Minibinder design against a SiaC family protein

The target was a SiaC family regulatory phosphoprotein domain-containing protein from Campylobacterales. Its sequence, possibly a single domain of the protein, was: MEGFFVDKSENSPRILLDWEQGLIEFDGKSYPENTFEFYEPVIEWLEIYFSGKAKNKTVVNIKLIYFNSATTQVLFDIFDLIQDGEKNELEINWFYDGSDEFGTEDYEDYVDEFPDLHIKAVPF

The site was mostly helical, with an acidic stretch beside a patch of polar and aromatic side chains. The starting design was a 69-residue minibinder: MDPEEYLLSNKSAARAVLIAERYAERVARALGKPDGLSDDEYYEIFYEVFKENGLLDEKVEEAIRRRFL

Backbone model:
Amino acid sequence: MEGFFVDKSENSPRILLDWEQGLIEFDGKSYPENTFEFYEPVIEWLEIYFSGKAKNKTVVNIKLIYFNSATTQVLFDIFDLIQDGEKNELEINWFYDGSDEFGTEDYEDYVDEFPDLHIKAVPF
Amino acid sequence: MDPEEYLLSNKSAARAVLIAERYAERVARALGKPDGLSDDEYYEIFYEVFKENGLLDEKVEEAIRRRFL
């Protein structure tokens, strides 16, 4: 399975989908002009990966310092994919601004929806 | 149909409600309104969130209107 990489821009995060390492990373800000179109190839890659190509251990690192409501929906879809397809060891790390009094609000909303994914909150 | 039941009738719509409620809480906090927003303010927030998520249609618009207005 081939990897997938997108460089960080002003409106979209760096995205690394590394099949060989079992590493999935999102880093930056996410408010693309057409959010669902931007994430379409990412969703397609993840569907293939979690439907039988996943490594023995997968690490997902999410450091989205700002994201729009459409990205919020995309992340729900991504966690659905992971929950429905994951059969191997999984570690999901949600990075948040530890200096922000409300920095875990989005994390809490995902944990409420996906308690069995054991998403970890990681301060930065 | 009860507007709340319609807005919770599918997974994407139910999640958009959660998103809108979080955003409304943030707006109320930024404006110093601990008791919440006006009905018109809630309507605009829900409308905008559903629109941004591609979920806005005539039935959704009516359900949001009936819930708040």
């Amino acid at each position: 399975m081939e990897g997938f990489f997108v460089d960080k821009s002003e409106n979209s995060p760096r995205i690394l989908l590394d099949w060989e390492q079992g590493l999935i990373e999102f880093d930056g800000k996410s408010y693309p002009e057409n959010t669902f179109e931007f994430y379409e190839p990412v969703i397609e890659w993840l569907e293939i990966y979690f439907s039988g190509k996943a490594k023995n251990k997968t690490v997902v690192n999410i450091k989205l310092i700002y994201f729009n409501s459409a990205t919020t929906q995309v992340l729900f879809d991504i966690f659905d994919l992971i929950q429905d397809g994951e059969k191997n060891e999984l570690e999901i790390n949600w990075f948040y601004d530890g200096s922000d009094e409300f920095g875990t609000e989005d994390y809490e909303d995902y944990v409420d929806e996906f308690p069995d994914l054991h998403i970890k909150a990681v301060p930065f | 149909m009860d507007p709340e039941e319609y807005l919770l009738s599918n997974k994407s719509a139910a999640r958009a409600v959660l998103i809108a409620e979080r955003y409304a809480e943030r707006v109320a906090r930024a404006l110093g309104k601990p008791d919440g927003l006006s009905d018109d303010e809630y309507y605009e927030i829900f409308y905008e969130v559903f629109k941004e998520n591609g979920l806005l249609d005539e039935k959704v618009e009516e359900a949001i209107r009936r819930r708040f207005l």

The binder's second helix ran across target residues Ser69, Thr72 and Phe76 and the acidic Asp80, Glu105, Asp106, Asp109 and Glu113. Its third helix met the target at Asn68, Ser69 and Gln73. However plausible, all the structures and binding effects described here were computed, not measured.

Trial 1 was Arg22His, in the binder's second helix: a probable large impairment of predicted binding. Arginine had rested against target Glu105 and formed salt bridges with it and Asp109. Histidine touched and hydrogen-bonded to Asp109 alone. Being shorter and mostly neutral, it presumably could not replace the ion pairs.

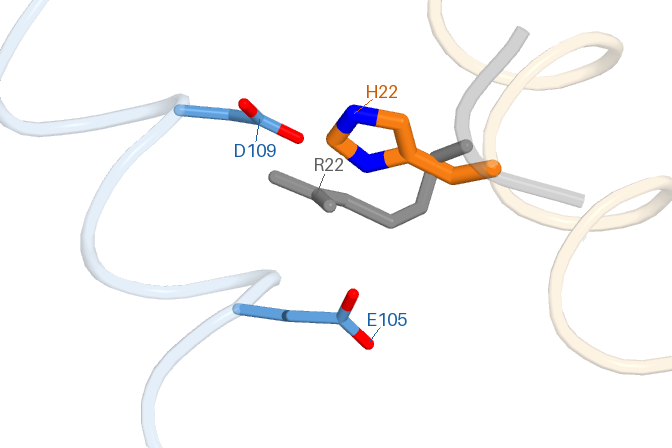
Arg22His beside target Glu105 and Asp109, with the old side chain gray, the new one orange and target residues blue. In every panel, a dashed line is a polar contact in that particular model; the text follows the consensus of the predictions, so the two can differ.

As a result of Ile19Asn in trial 2, predicted affinity was lost. On the second helix, isoleucine had lain against target Ser69, Thr72 and Phe76. Asparagine stayed against Ser69 and Thr72 and hydrogen-bonded to the Ser69 backbone, but left Phe76. Contacts gained elsewhere apparently did not make up for the lost nonpolar packing.

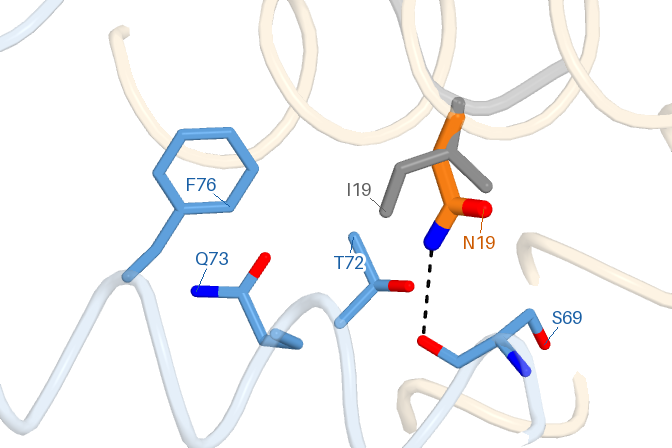
Ile19Asn with target Ser69, Thr72, Gln73 and Phe76.

When the binder took on Asn53Val in trial 3, its modelled engagement with the target was enhanced. This third-helix residue traded hydrogen bonds to target Ser69 and Gln73 for packing against the same residues, while binder Glu52 shifted its Ser69 hydrogen bond to the backbone. Valine may have been less costly to bury than an amide. The variant replaced the starting design as the best so far.

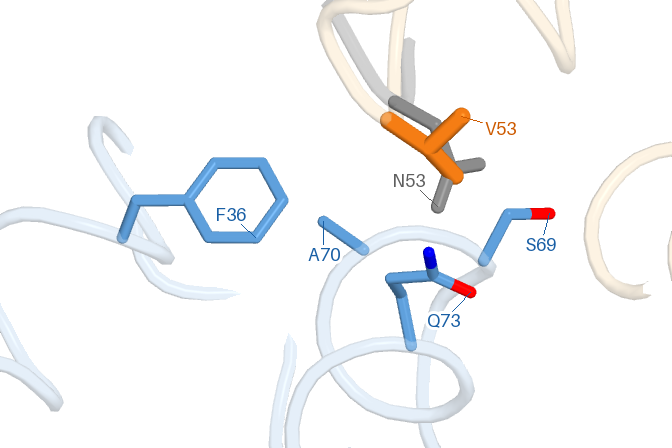
Asn53Val with target Phe36, Ser69, Ala70 and Gln73.

Against the best design so far, Arg26Trp in trial 4 was predicted to make a far poorer binder. This second-helix arginine had paired with target Glu105 and Asp106. The variant could not be placed reliably on the target, perhaps because a bulky, uncharged ring suited that acidic surface badly.

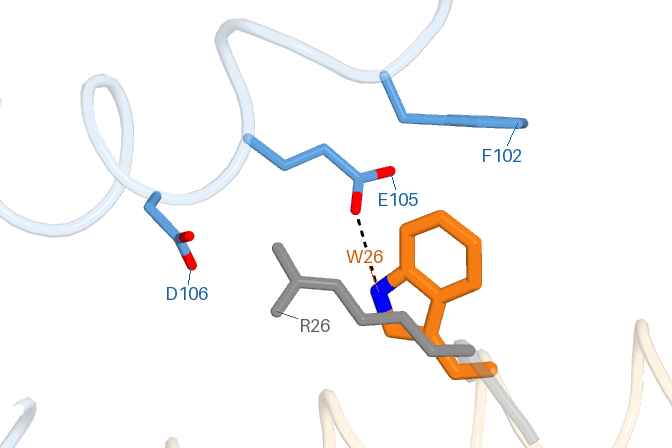
Arg26Trp with target Phe102, Glu105 and Asp106.

Trial 5 was Ser12His: probably a wash for predicted binding. Serine, early in the second helix, had only grazed target Gln73, and histidine merely brushed Gln73 and Asp77. There seemed little to gain or lose, and serine stayed.

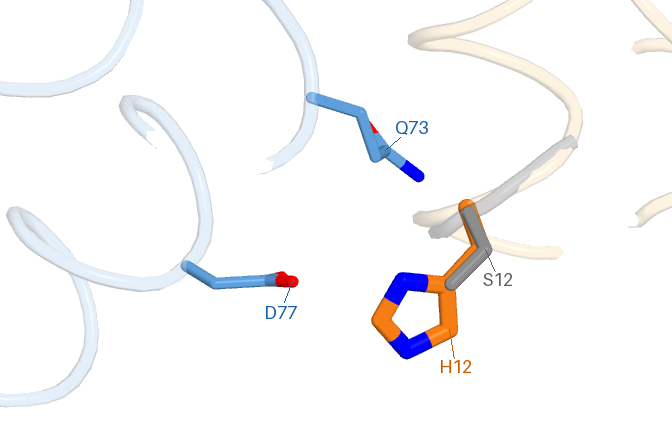
Ser12His with target Gln73 and Asp77.

With Arg22Glu in trial 6, predicted affinity fell sharply. The mutation put a negative charge where arginine had bridged target Glu105 and Asp109. No dependable bound arrangement emerged, consistent with repulsion replacing attraction.

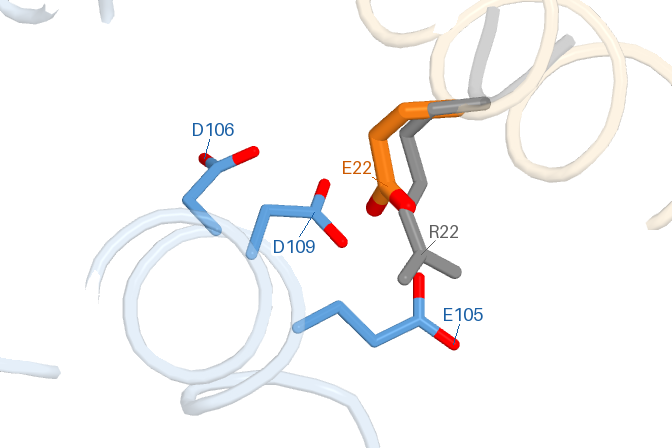
Arg22Glu with target Glu105, Asp106 and Asp109.

Once the binder carried Glu52Gly in trial 7, its expected engagement was severely impaired. The glutamate had hydrogen-bonded to target Asn68 and the backbone of Ser69 and Ala70, fitting closely against the latter residues. With glycine, the binder's position was uncertain. Removing the side chain likely cost an anchor and may also have loosened the third helix.

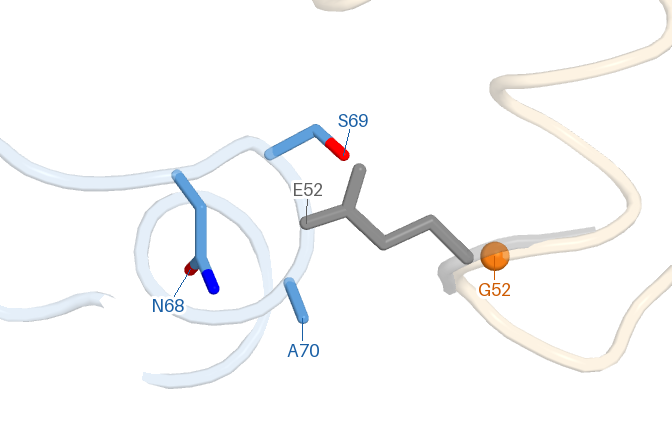
Glu52Gly with target Asn68, Ser69 and Ala70.

In trial 8, Arg22Trp was predicted to bind far more poorly than the best design so far. Tryptophan spread over target Thr72, Phe76, Asp109, Tyr110 and Glu113, but the salt bridges to Glu105 and Asp109 disappeared, as did that between binder Arg15 and target Glu113. Broader packing appeared to be no substitute for charge pairing.

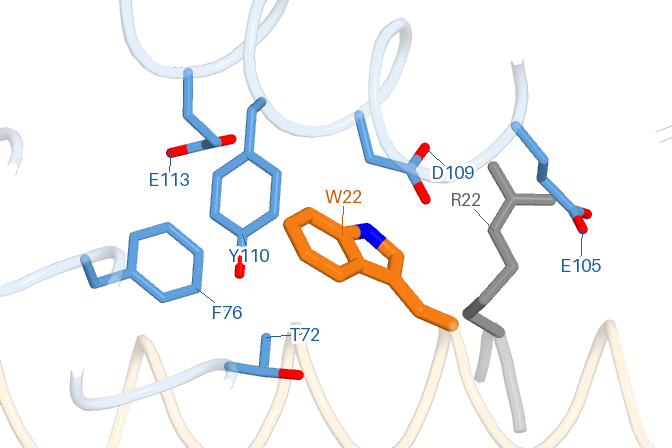
Arg22Trp with target Thr72, Phe76, Glu105, Asp109, Tyr110 and Glu113.

Trial 9 was Ser12Glu: little change in computed binding. Like serine, glutamate only skimmed target Gln73, suggesting a tolerant position at the rim of the interface. The mutation was not kept.

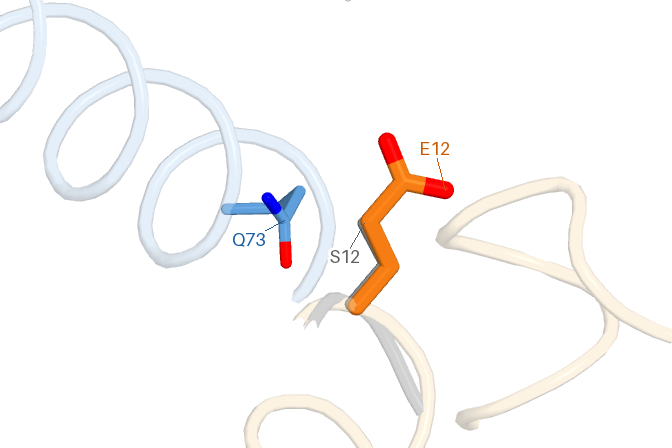
Ser12Glu with target Gln73.

As a result of Leu18Asn in trial 10, a great deal of predicted affinity was lost. Leucine had leaned on target Asp109, and the variant had no well-defined placement. That contact hardly explained so large an effect, though asparagine, a poor helix former, may have unsettled the second helix.

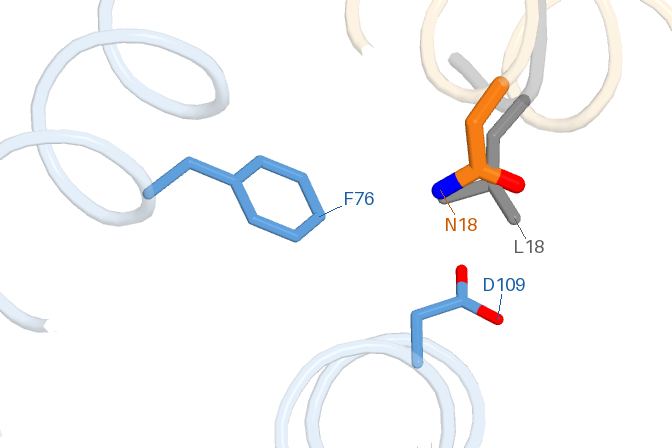
Leu18Asn with target Phe76 and Asp109.

When the binder took on Ile19Tyr in trial 11, its modelled engagement was greatly weakened. Isoleucine had sat among target Ser69, Thr72, Gln73 and Phe76, whereas tyrosine lay against Asn68, Ser69 and Thr72. Like asparagine, it gave up Phe76, suggesting that this spot suited a compact nonpolar side chain.

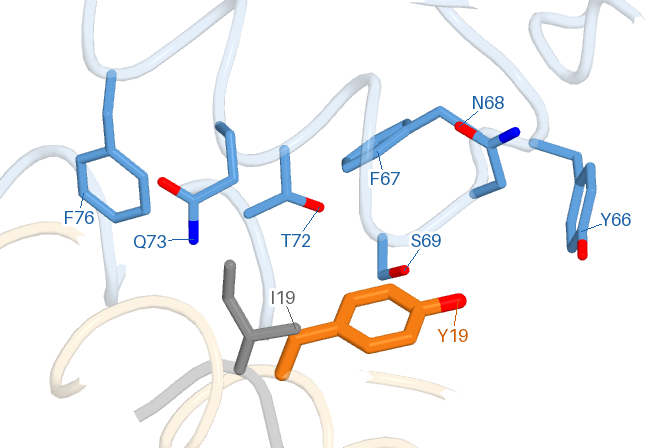
Ile19Tyr with target Tyr66, Phe67, Asn68, Ser69, Thr72, Gln73 and Phe76.

Against the best design so far, Gly54Glu in trial 12 was predicted to make a better binder. Glycine, in the loop after the third helix, had scarcely reached target Phe36. Glutamate settled against that residue, and binder Glu52 gained packing against target Asn68. The benefit plausibly came from added surface contact, since no new salt bridge appeared. The mutation was carried forward with Asn53Val.

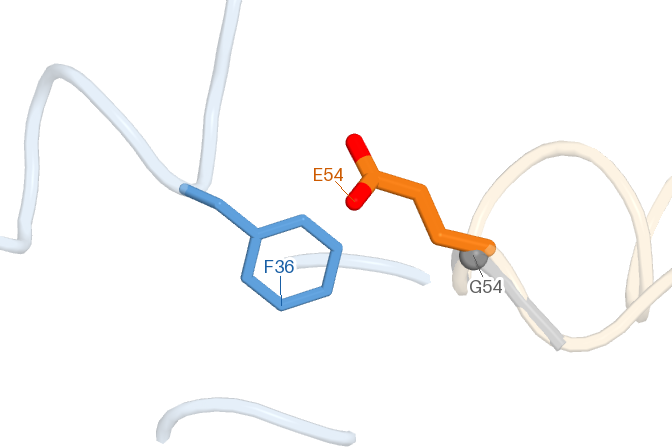
Gly54Glu with target Phe36.

Trial 13 was Glu48Asp: a probable wash in the predictions. Neither side chain made lasting contact with the target from this third-helix position, and the charge was unchanged. Glutamate was retained.

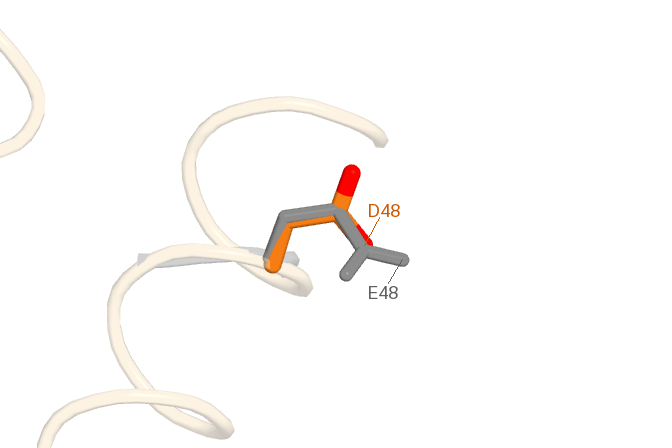
Glu48Asp, with no target residue close enough to be drawn.

With Arg29Met in trial 14, computed affinity dropped steeply. Methionine preserved this second-helix position's contact with target Phe102 but could not form the salt bridge to Glu105. Packing alone seemed insufficient here.

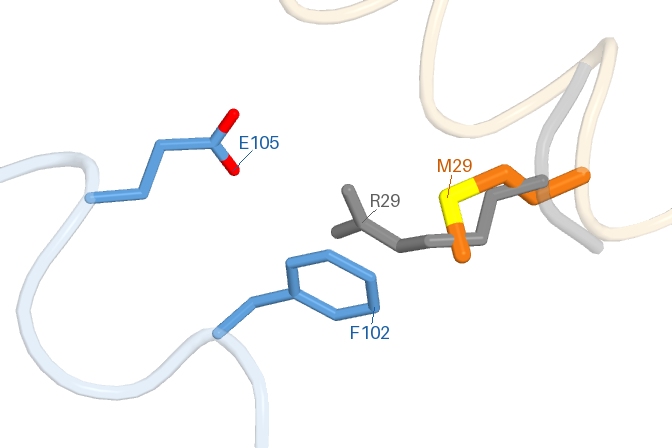
Arg29Met with target Phe102 and Glu105.

When the binder took on Glu21Arg in trial 15, its expected engagement was preserved. Although on the second helix, neither residue steadily touched the target, which probably explained why reversing the charge mattered so little. The mutation was not adopted.

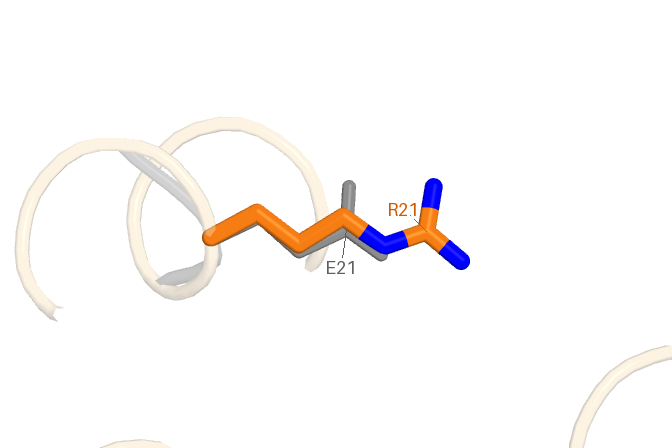
Glu21Arg, with no target residue near enough to show.

In trial 16, Arg29Lys was predicted to leave a much poorer binder than the best design so far. Lysine kept the packing against target Phe102 and the salt bridge to Glu105. However, binder Arg22 lost its hold on Glu105, and binder Ile19 parted from target Gln73. Taken with the methionine result, this suggested that arginine's reach and broad guanidinium group mattered beyond charge alone.

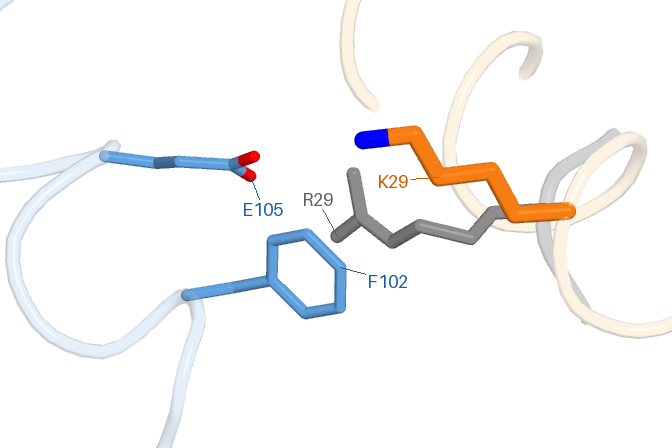
Arg29Lys with target Phe102 and Glu105.

Trial 17 was Arg22Tyr: a large predicted impairment. Tyrosine had no positive charge to offer target Glu105 and Asp109, and the modelled complex was too uncertain to assign new contacts. Losing the salt bridges was the likeliest cause, as with the other replacements at this position.

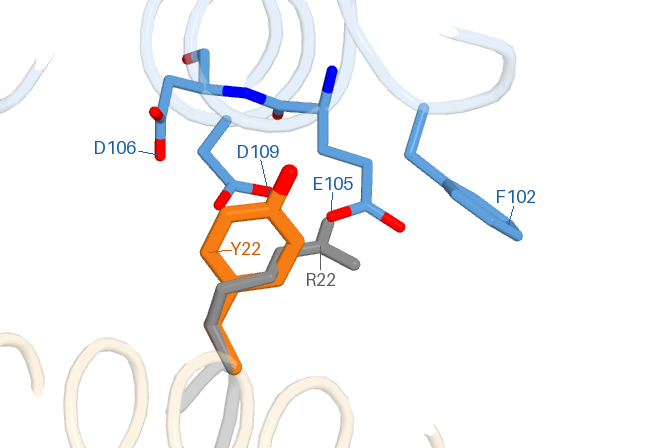
Arg22Tyr laid onto the earlier design's pose, with target Phe102, Glu105, Asp106 and Asp109.

As a result of Val53Asn in trial 18, predicted affinity was neither clearly gained nor lost. Valine by then touched only target Ser69. Asparagine restored the hydrogen bonds to Ser69 and Gln73, while binder Glu52 gained a hydrogen bond to Ser69 but lost those to Asn68 and the Ala70 backbone. These changes may have offset each other, and valine's earlier advantage was not evident with binder Glu54 present. Valine stayed.

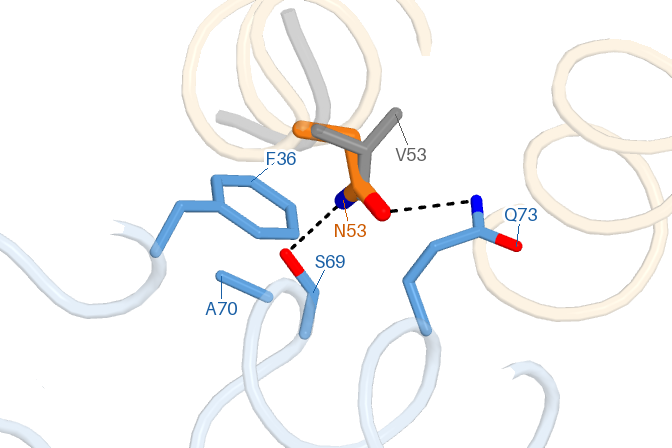
Val53Asn with target Phe36, Ser69, Ala70 and Gln73.

The best design overall carried Asn53Val and Gly54Glu. It had a confidently modelled interface and was predicted to bind far better than the start. Its sequence was: MDPEEYLLSNKSAARAVLIAERYAERVARALGKPDGLSDDEYYEIFYEVFKEVELLDEKVEEAIRRRFL

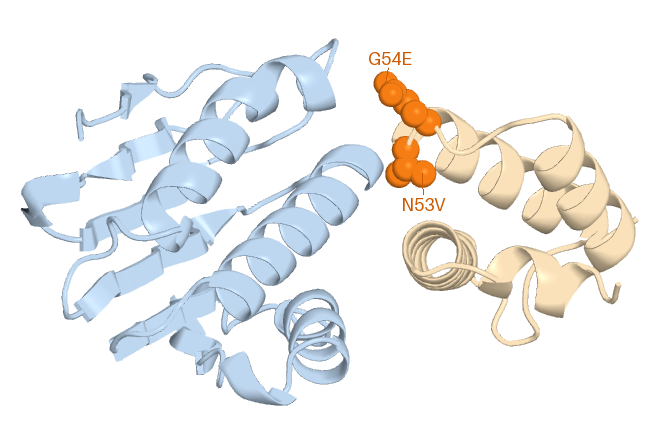
The whole final complex, with the target pale blue, the binder pale orange and the side chains changed by Asn53Val and Gly54Glu as orange spheres.

The predictions favored a binder that faced the target's acidic stretch with arginines at positions 22, 26 and 29, pairing with target Glu105, Asp106 and Asp109. Binder Lys11 and Arg15 extended the charge pairing to target Asp80, and Arg15 to Glu113, although neither was varied. The same helix did best with aliphatic side chains, Leu18 against target Asp109 and Ile19 reaching target Phe76. Further along the binder, the predictions favored Glu52 hydrogen-bonding around target Asn68 to Ala70, and a side chain at 54, here glutamate, able to reach target Phe36. With that in place, valine and asparagine served about equally at 53, and the changes tried at 12, 21 and 48 made little difference. The changes to avoid were replacing the arginines at 22, 26 or 29 (even with lysine at 29), putting asparagine at 18 or 19 or a large ring at 19, and removing the side chain at 52.